The target is U6 snRNA-associated Sm-like protein LSm3, a subunit of the ring-shaped LSm complexes that bind RNA. The site spans a short helix, neighbouring strands that mix charged and nonpolar side chains, and both ends of the chain. The binder is an antibody Fv. Every structure and outcome here comes from prediction, and none from measurement.

Target sequence: QQQTTNTVEEPLDLIRLSLDERIYVKMRNDRELRGRLHAYDQHLNMILGDVEETVTTIEIDEETYEEIYKSTKRNIPMLFVRGDGVVLVAPPLRVG

Starting design: VH: EVQLVESGGGLVQPGGSLRLSCAASGFTSKFGAMNWVRQAPGKGLEWVGQIRLSLGIITTHYAESVKGRFTISRDDSKNSLYLQMNSLKTEDTAVYYCARESTEREVEGFYWGQGTTVTVSS VL: DIVMTQTPLSLSVTPGQPASISCKSSQSVVDFYGFTFLNWVLQKPGQSPQRLIYEVSRRDSGVPDRFSGSGSGTDFTLKISRVEAEDVGVYYCMQDYEPITFGQGTKLEIK

This is the structural model for those sequences.
Amino acid sequence: QQQTTNTVEEPLDLIRLSLDERIYVKMRNDRELRGRLHAYDQHLNMILGDVEETVTTIEIDEETYEEIYKSTKRNIPMLFVRGDGVVLVAPPLRVG
Amino acid sequence: EVQLVESGGGLVQPGGSLRLSCAASGFTSKFGAMNWVRQAPGKGLEWVGQIRLSLGIITTHYAESVKGRFTISRDDSKNSLYLQMNSLKTEDTAVYYCARESTEREVEGFYWGQGTTVTVSS
Amino acid sequence: DIVMTQTPLSLSVTPGQPASISCKSSQSVVDFYGFTFLNWVLQKPGQSPQRLIYEVSRRDSGVPDRFSGSGSGTDFTLKISRVEAEDVGVYYCMQDYEPITFGQGTKLEIK
Repeated sequence: QQQTTNTVEEPLDLIRLSLDERIYVKMRNDRELRGRLHAYDQHLNMILGDVEETVTTIEIDEETYEEIYKSTKRNIPMLFVRGDGVVLVAPPLRVG
Repeated sequence: EVQLVESGGGLVQPGGSLRLSCAASGFTSKFGAMNWVRQAPGKGLEWVGQIRLSLGIITTHYAESVKGRFTISRDDSKNSLYLQMNSLKTEDTAVYYCARESTEREVEGFYWGQGTTVTVSS
Repeated sequence: DIVMTQTPLSLSVTPGQPASISCKSSQSVVDFYGFTFLNWVLQKPGQSPQRLIYEVSRRDSGVPDRFSGSGSGTDFTLKISRVEAEDVGVYYCMQDYEPITFGQGTKLEIK
């Protein structure tokens, strides 16, 4: 008798409980995703919908030689995320 | 089809008690927040309280104006949300709405019932 | 509690013209991961409220694209590019980062 529980007992339970919720996904390559989790598997391959992608790049100021961080955002209706590129997955953090 | 239906409103004297119900249908997920929101005659919307199931944890939160007097509960077997109102004041006179967000793909949105009227007067 | 302040509180618009409503929160409604918990709700005359916009700019299903939301931090704006007769009602900004609070409402009327 296997029961699906509403508690987090195993690591993948966090992902299971996030189905159909908007989640934050940090990728290895300075890419952050905020989107609705449609599907996942045991390898953290994920299908996200209504995704906001933020990509941060570094430019060098040619006069000061200081690093300048710039972020570019775009919206992606549907995105497959390969699990081996995922660093962190988190639900929205509410205070109340 | 998604539907929220409030019931249990009526006329009650100050100091009295009343229990409101909200029957939900068309949702498959039990996760997320269910809310009570009220609107006094001629006034704006005022949040009353919330019960939330998230990451296996159930929490309740209340507006300061009702804390200690109102209790929110849920009965998953009946797909229902309840608001127990005790020590009612004339300031609690309002239309009470239940409201729930759904993130389910085909029924995404923030749903409201039609409201049930509570009148607290002598 | 986070106080939500709307301006204007009343707005009268000729059909086909744009409308803009401002909402300011008393503190940030953005979480650590960059989610912004700012919503817009419309209550048409004689009806229950309905949400139009969530996460600042995301339209709920069935909401016409003439409605758009923008803003960041504590300053937010709802715009209607071409007001139609069915847009009449009271508009509320709403935060749900902390226990929910609503703005005072902005009544939109047709001239």

Binder residues are marked HC for the heavy chain or LC for the light chain, and numbering is sequential along each chain shown rather than following an antibody scheme. Each step makes one replacement in the running best, initially the starting design.

With LC Y97L in place, the target is predicted to be engaged about as well as by the running best, so tyrosine stays. In CDR-L3, the tyrosine rests against target V95 and shares a backbone hydrogen bond with it. Leucine keeps that bond, adds one to target G96 and leans on target R94, while its LC neighbours lose contacts. The gains and losses appear to balance.

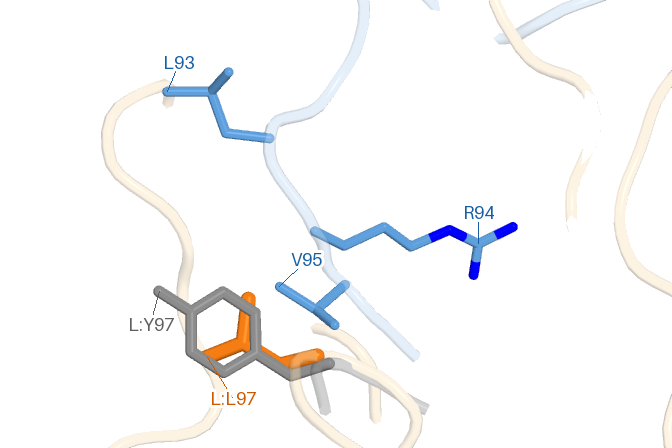
LC Y97L is shown with the old side chain in gray, the new one in orange, and target L93, R94 and V95 in blue. Dashes in these pictures mark polar contacts in a single prediction; some don't hold up in repeat predictions, and the text doesn't count them.

Taken alone, the HC I57T variant is expected to bind about as tightly as the running best, and it is not kept. Neither residue at this CDR-H2 position touches the target consistently, which may explain the tolerance. Nearby HC L55 gains contact with target L17, without evident benefit.

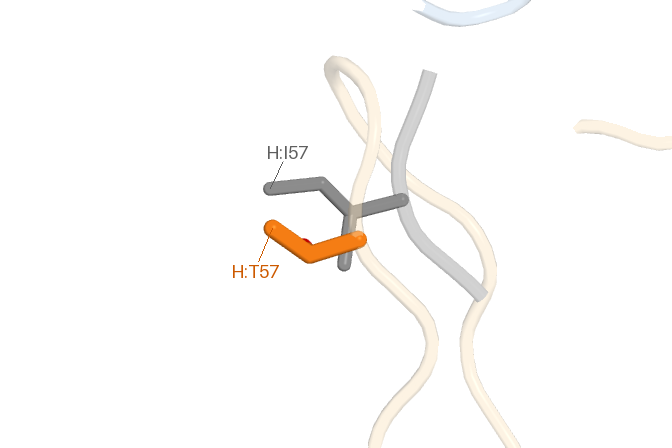
HC I57T is shown, with no target residue close enough to be drawn.

The short version for HC E108M is likely no change in predicted binding, and glutamate remains. Its salt bridge from CDR-H3 to target R36 gives way to methionine packing against the same residue. Arginine offers a hydrocarbon stem as well as a charged tip, so one kind of contact may substitute for the other.

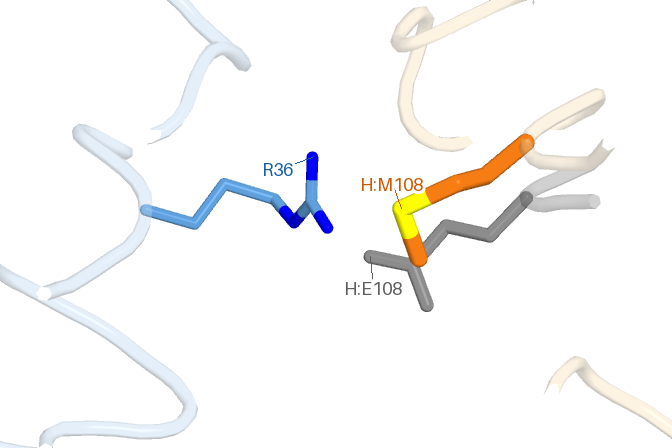
HC E108M is shown beside target R36.

For the LC Y97D variant, computed affinity falls far below that of the running best. Tyrosine supplies packing and a backbone bond at target V95, whereas the aspartate variant cannot be placed reliably on the target. Since leucine is tolerated, a short, charged side chain probably suits this nonpolar contact poorly. Tyrosine is retained.

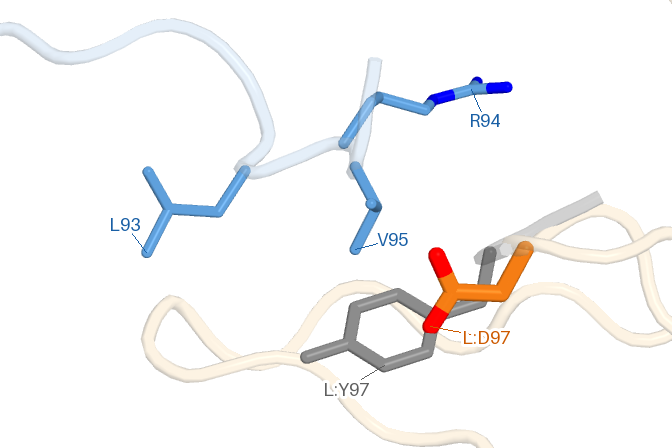
LC Y97D is shown with target L93, R94 and V95.

The predicted outcome of HC R105L is a large loss of engagement, so arginine stays. This CDR-H3 residue lies against target H38, and with leucine no dependable arrangement of the complex emerges. Leucine lacks the reach, charge and flat polar tip of arginine, any of which could matter beside the histidine ring.

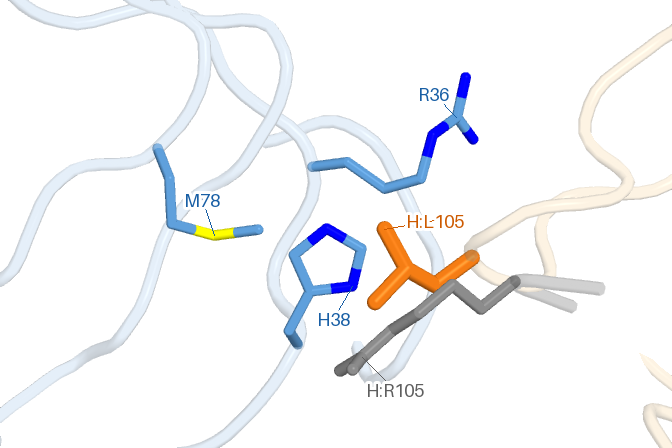
HC R105L is shown with target R36, H38 and M78.

With HC R105F in place, modelled binding falls, and the running best is unchanged. Phenylalanine could in principle stack on target H38 where arginine sits, but the placement of this variant is also uncertain. Its smaller loss than leucine's suggests that a flat group recovers part of arginine's role, though no contacts confirm this.

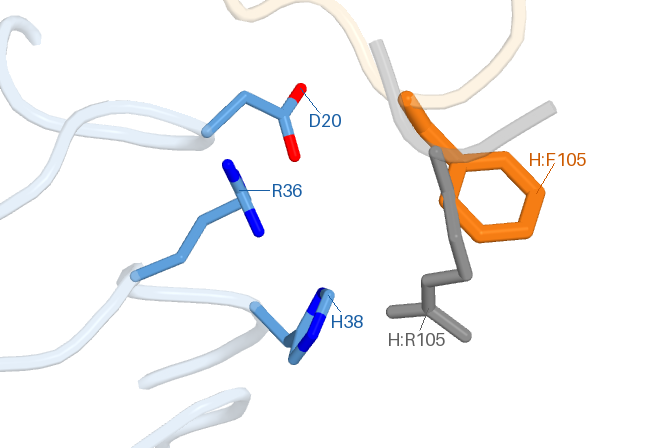
HC R105F is shown with target D20, R36 and H38.

With LC D96E in place, the target is predicted to be engaged about as well as before, and aspartate is kept. This CDR-L3 aspartate holds target R94 through a salt bridge and a hydrogen bond from its own backbone. The longer glutamate only grazes that arginine, while HC L55 gains contact with target V8. Either the distant gain compensates or the lost bonds contribute less than their appearance suggests.

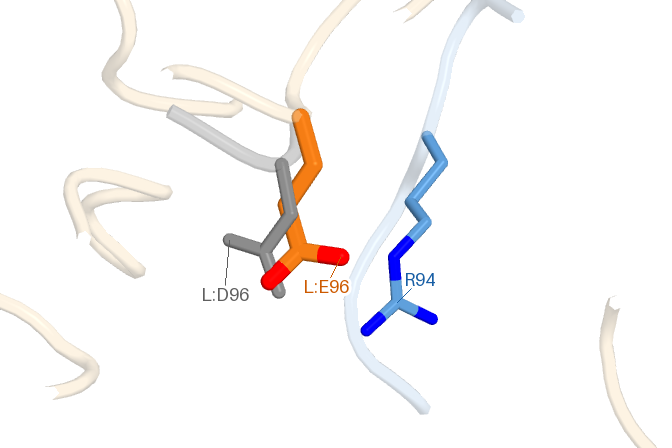
LC D96E is shown beside target R94.

Taken alone, the LC R58D variant is expected to bind far less tightly than the running best, and it is set aside. The CDR-L2 arginine lies against target R22 despite their like charges, and donates a hydrogen bond to the backbone of target D50. Aspartate might seem a natural partner for that target arginine, yet it yields no reliable complex. It probably forfeits both packing and hydrogen bonding while bringing negative charge toward target D50 and E52.

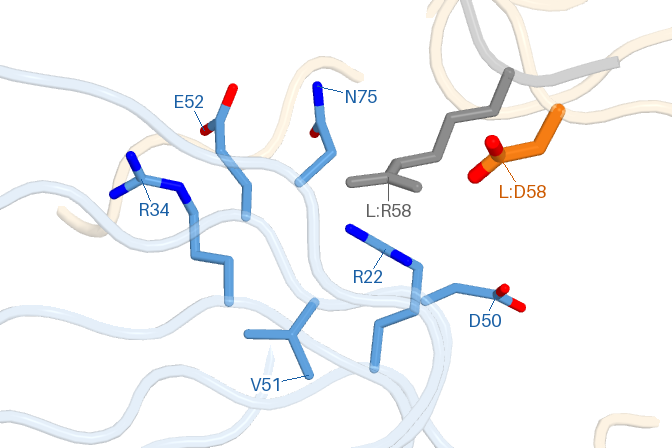
LC R58D is shown with target R22, R34, D50, V51, E52 and N75.

For HC F31K, the prediction is better binding, and the variant becomes the running best. Phenylalanine in CDR-H1 rests on target N6 and L17. Lysine instead hydrogen-bonds to the backbone of target L17 and L19, and lies along target E21, forming a salt bridge. Exposed carbonyls at a helix end, with a carboxylate close by, make a natural site for an ammonium group, which plausibly explains the gain.

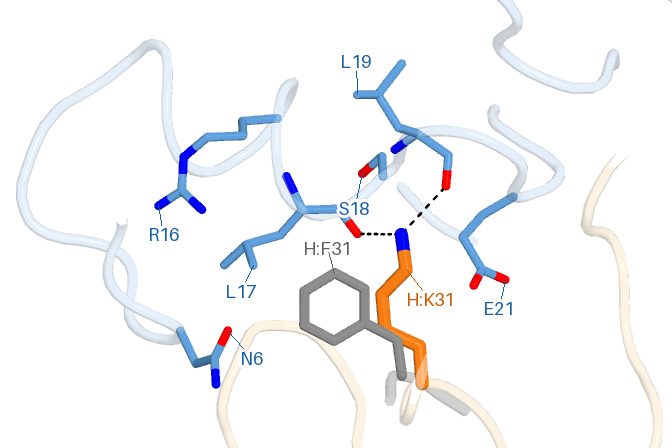
HC F31K is shown with target N6, R16, L17, S18, L19 and E21.

For the HC K31V variant, computed affinity falls relative to the running best, so lysine stays. Valine makes only glancing contact with target E21, and the salt bridge and both bonds to the target backbone disappear. A short hydrocarbon side chain has no way to replace them.

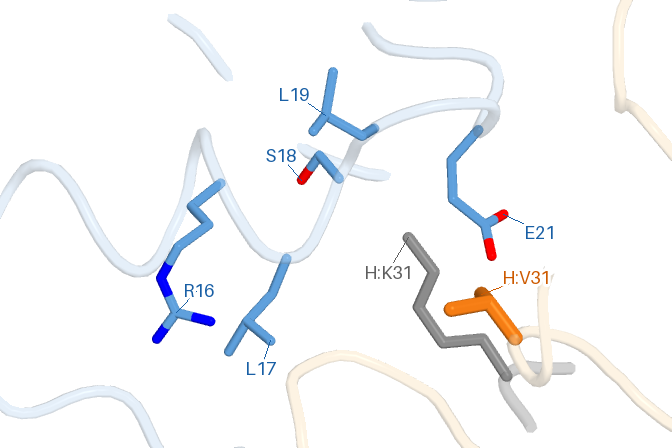
HC K31V is shown with target R16, L17, S18, L19 and E21.

The predicted outcome of LC E98G is an improvement, and it is carried forward with HC K31. Glutamate in CDR-L3 presses against target V95, whereas glycine scarcely reaches it. Reduced contact does not itself explain the gain. Glycine may relieve crowding or let the loop settle more comfortably beside the target's tail.

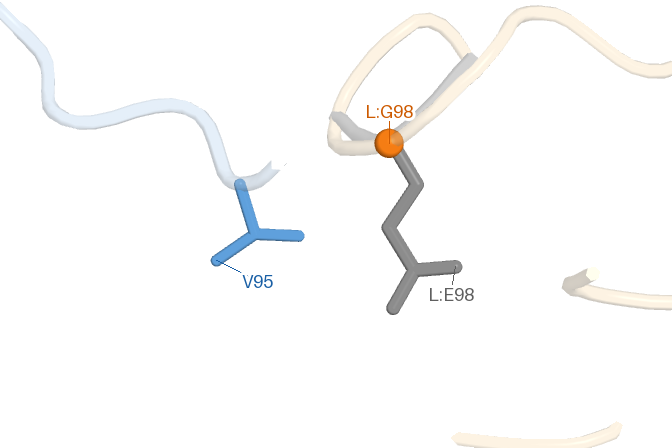
LC E98G is shown beside target V95.

With HC K31F in place, modelled binding falls, and lysine is again retained. The restored phenylalanine finds no consistent partner, and the bonds to target L17, L19 and E21 are lost. The preference for lysine therefore holds with either glutamate or glycine at LC position 98.

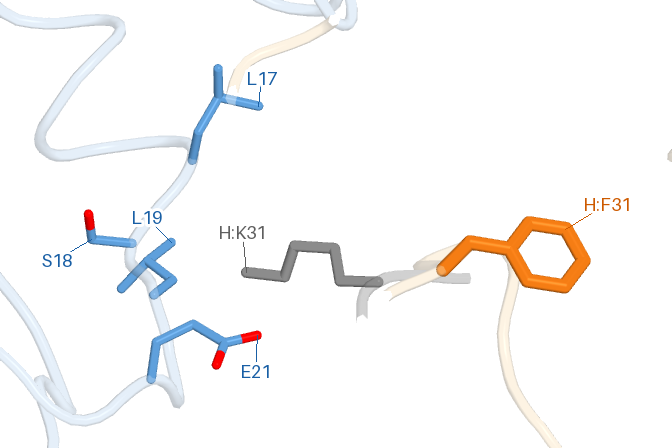
HC K31F is shown with target L17, S18, L19 and E21.

With LC Y33F in place, predicted engagement roughly matches that of the running best, which keeps its tyrosine. Both CDR-L1 rings nestle against target Y24, A90 and L93, and both residues hydrogen-bond through their backbone to target R34. The hydroxyl thus appears dispensable.

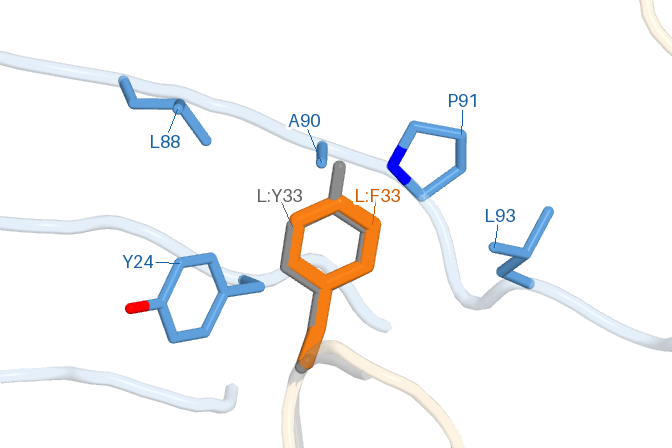
LC Y33F is shown with target Y24, L88, A90, P91 and L93.

Taken alone, the LC G98V variant is expected to bind less tightly than the running best, so glycine remains. Valine restores the packing against target V95 that glycine largely lacks. Both a charged and a nonpolar side chain now trail glycine, which points to size or backbone freedom more than to charge alone.

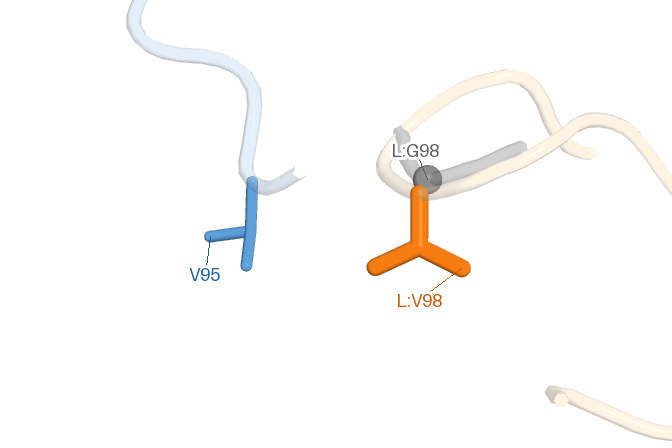
LC G98V is shown beside target V95.

The short version for HC G56Y is worse predicted binding, and it is not adopted. Glycine in CDR-H2 only brushes target N6 and L17. Tyrosine settles against target L17, as does HC L55, but HC K31 loses its packing on target E21. The added bulk may disturb the lysine's site or strain a turn that suits glycine.

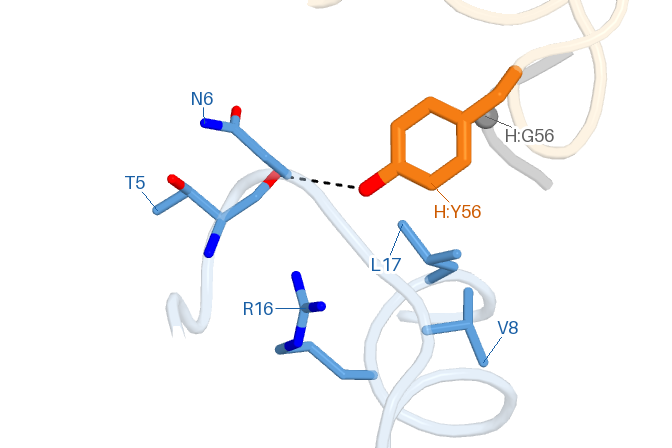
HC G56Y is shown with target T5, N6, V8, R16 and L17.

For the LC Y97N variant, computed affinity falls, and tyrosine stays. In the running best, tyrosine lies against target R94 and V95 and keeps its backbone bond to the latter. Asparagine merely skims target L93, R94 and V95, and a new contact between LC F32 and target L93 does not make up the difference. Together with leucine and aspartate, this suggests that nonpolar bulk helps hold the two backbones together.

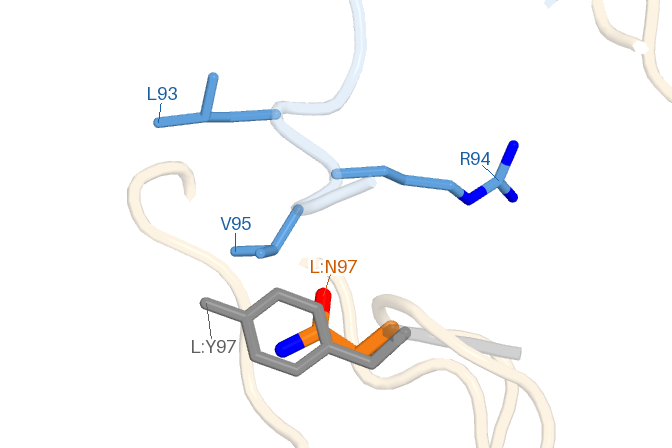
LC Y97N is shown with target L93, R94 and V95.

The predicted outcome of LC D31M is a large loss, so aspartate is kept. Both side chains at this CDR-L1 position touch target L93, but only aspartate hydrogen-bonds to its backbone. With methionine, LC Y33 also trades target L93 for L88, and LC Y97 loses its packing on target R94, although HC E101 gains a salt bridge there. The aspartate probably positions the target's tail for the surrounding residues.

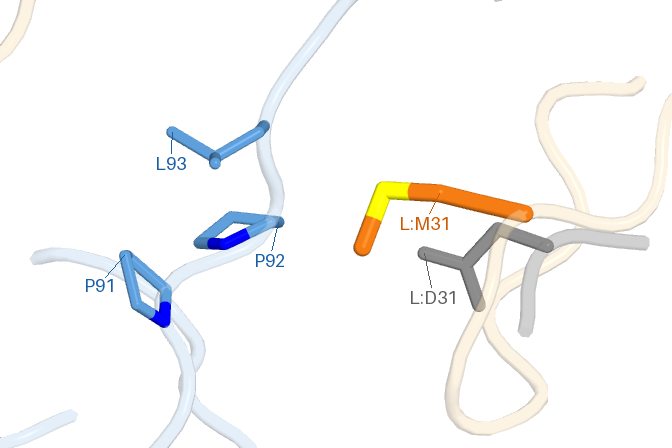
LC D31M is shown with target P91, P92 and L93.

With LC F32I in place, modelled binding rises, and the variant becomes the running best. Phenylalanine in CDR-L1 hardly meets target L93, whereas isoleucine fits against it. The smaller, branched side chain seems to match this leucine better than the flat ring does.

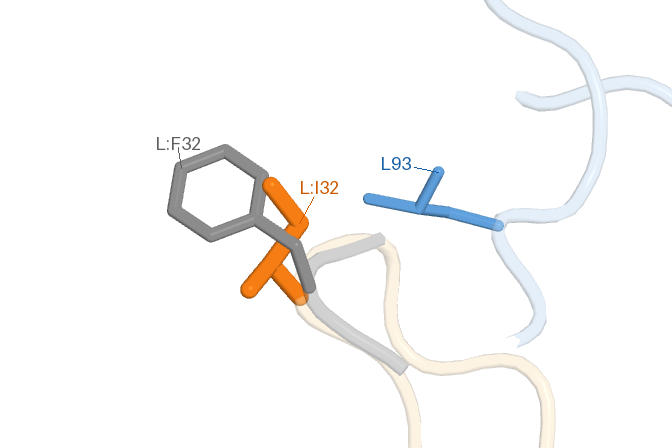
LC F32I is shown beside target L93.

The best design overall carries HC F31K, LC E98G and LC F32I. It is predicted to bind far better than the starting design, and its interface is modelled with confidence.

Final design: VH: EVQLVESGGGLVQPGGSLRLSCAASGFTSKKGAMNWVRQAPGKGLEWVGQIRLSLGIITTHYAESVKGRFTISRDDSKNSLYLQMNSLKTEDTAVYYCARESTEREVEGFYWGQGTTVTVSS VL: DIVMTQTPLSLSVTPGQPASISCKSSQSVVDIYGFTFLNWVLQKPGQSPQRLIYEVSRRDSGVPDRFSGSGSGTDFTLKISRVEAEDVGVYYCMQDYGPITFGQGTKLEIK

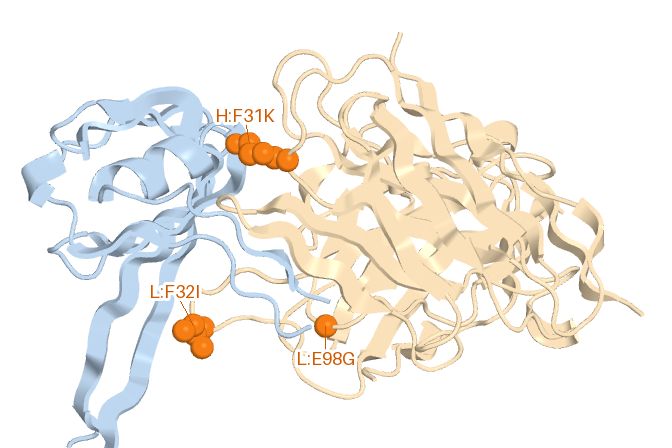
The whole final complex is shown with the target in pale blue, the binder in pale orange, and the side chains that differ from the start as orange spheres.

The predictions favor a binder whose light chain cradles the target's C-terminal tail. That calls for aspartate at LC 31 to bond with the backbone of target L93, isoleucine at LC 32 to pack against the same residue, a sizeable hydrophobic side chain such as tyrosine or leucine at LC 97, and glycine at LC 98. Either tyrosine or phenylalanine serves at LC 33. LC F35 and F37 add aromatic packing, and HC G56, I58 and T60 pair with the backbone of the target's N-terminus in the final model, though no step isolates the worth of those contacts.

Across the helix and strands, the predictions favor long, basic side chains: lysine at HC 31 for the helix end and target E21, arginine at HC 105 against target H38, and arginine at LC 58 for the backbone of target D50. By contrast, HC I57T, HC E108M and LC D96E are tolerated, even though the last two give up salt bridges. The predictions argue against hydrophobic replacements at HC 31, HC 105 and LC 31, charge reversal at LC 58, short polar side chains at LC 97, and added bulk at LC 98 or HC 56.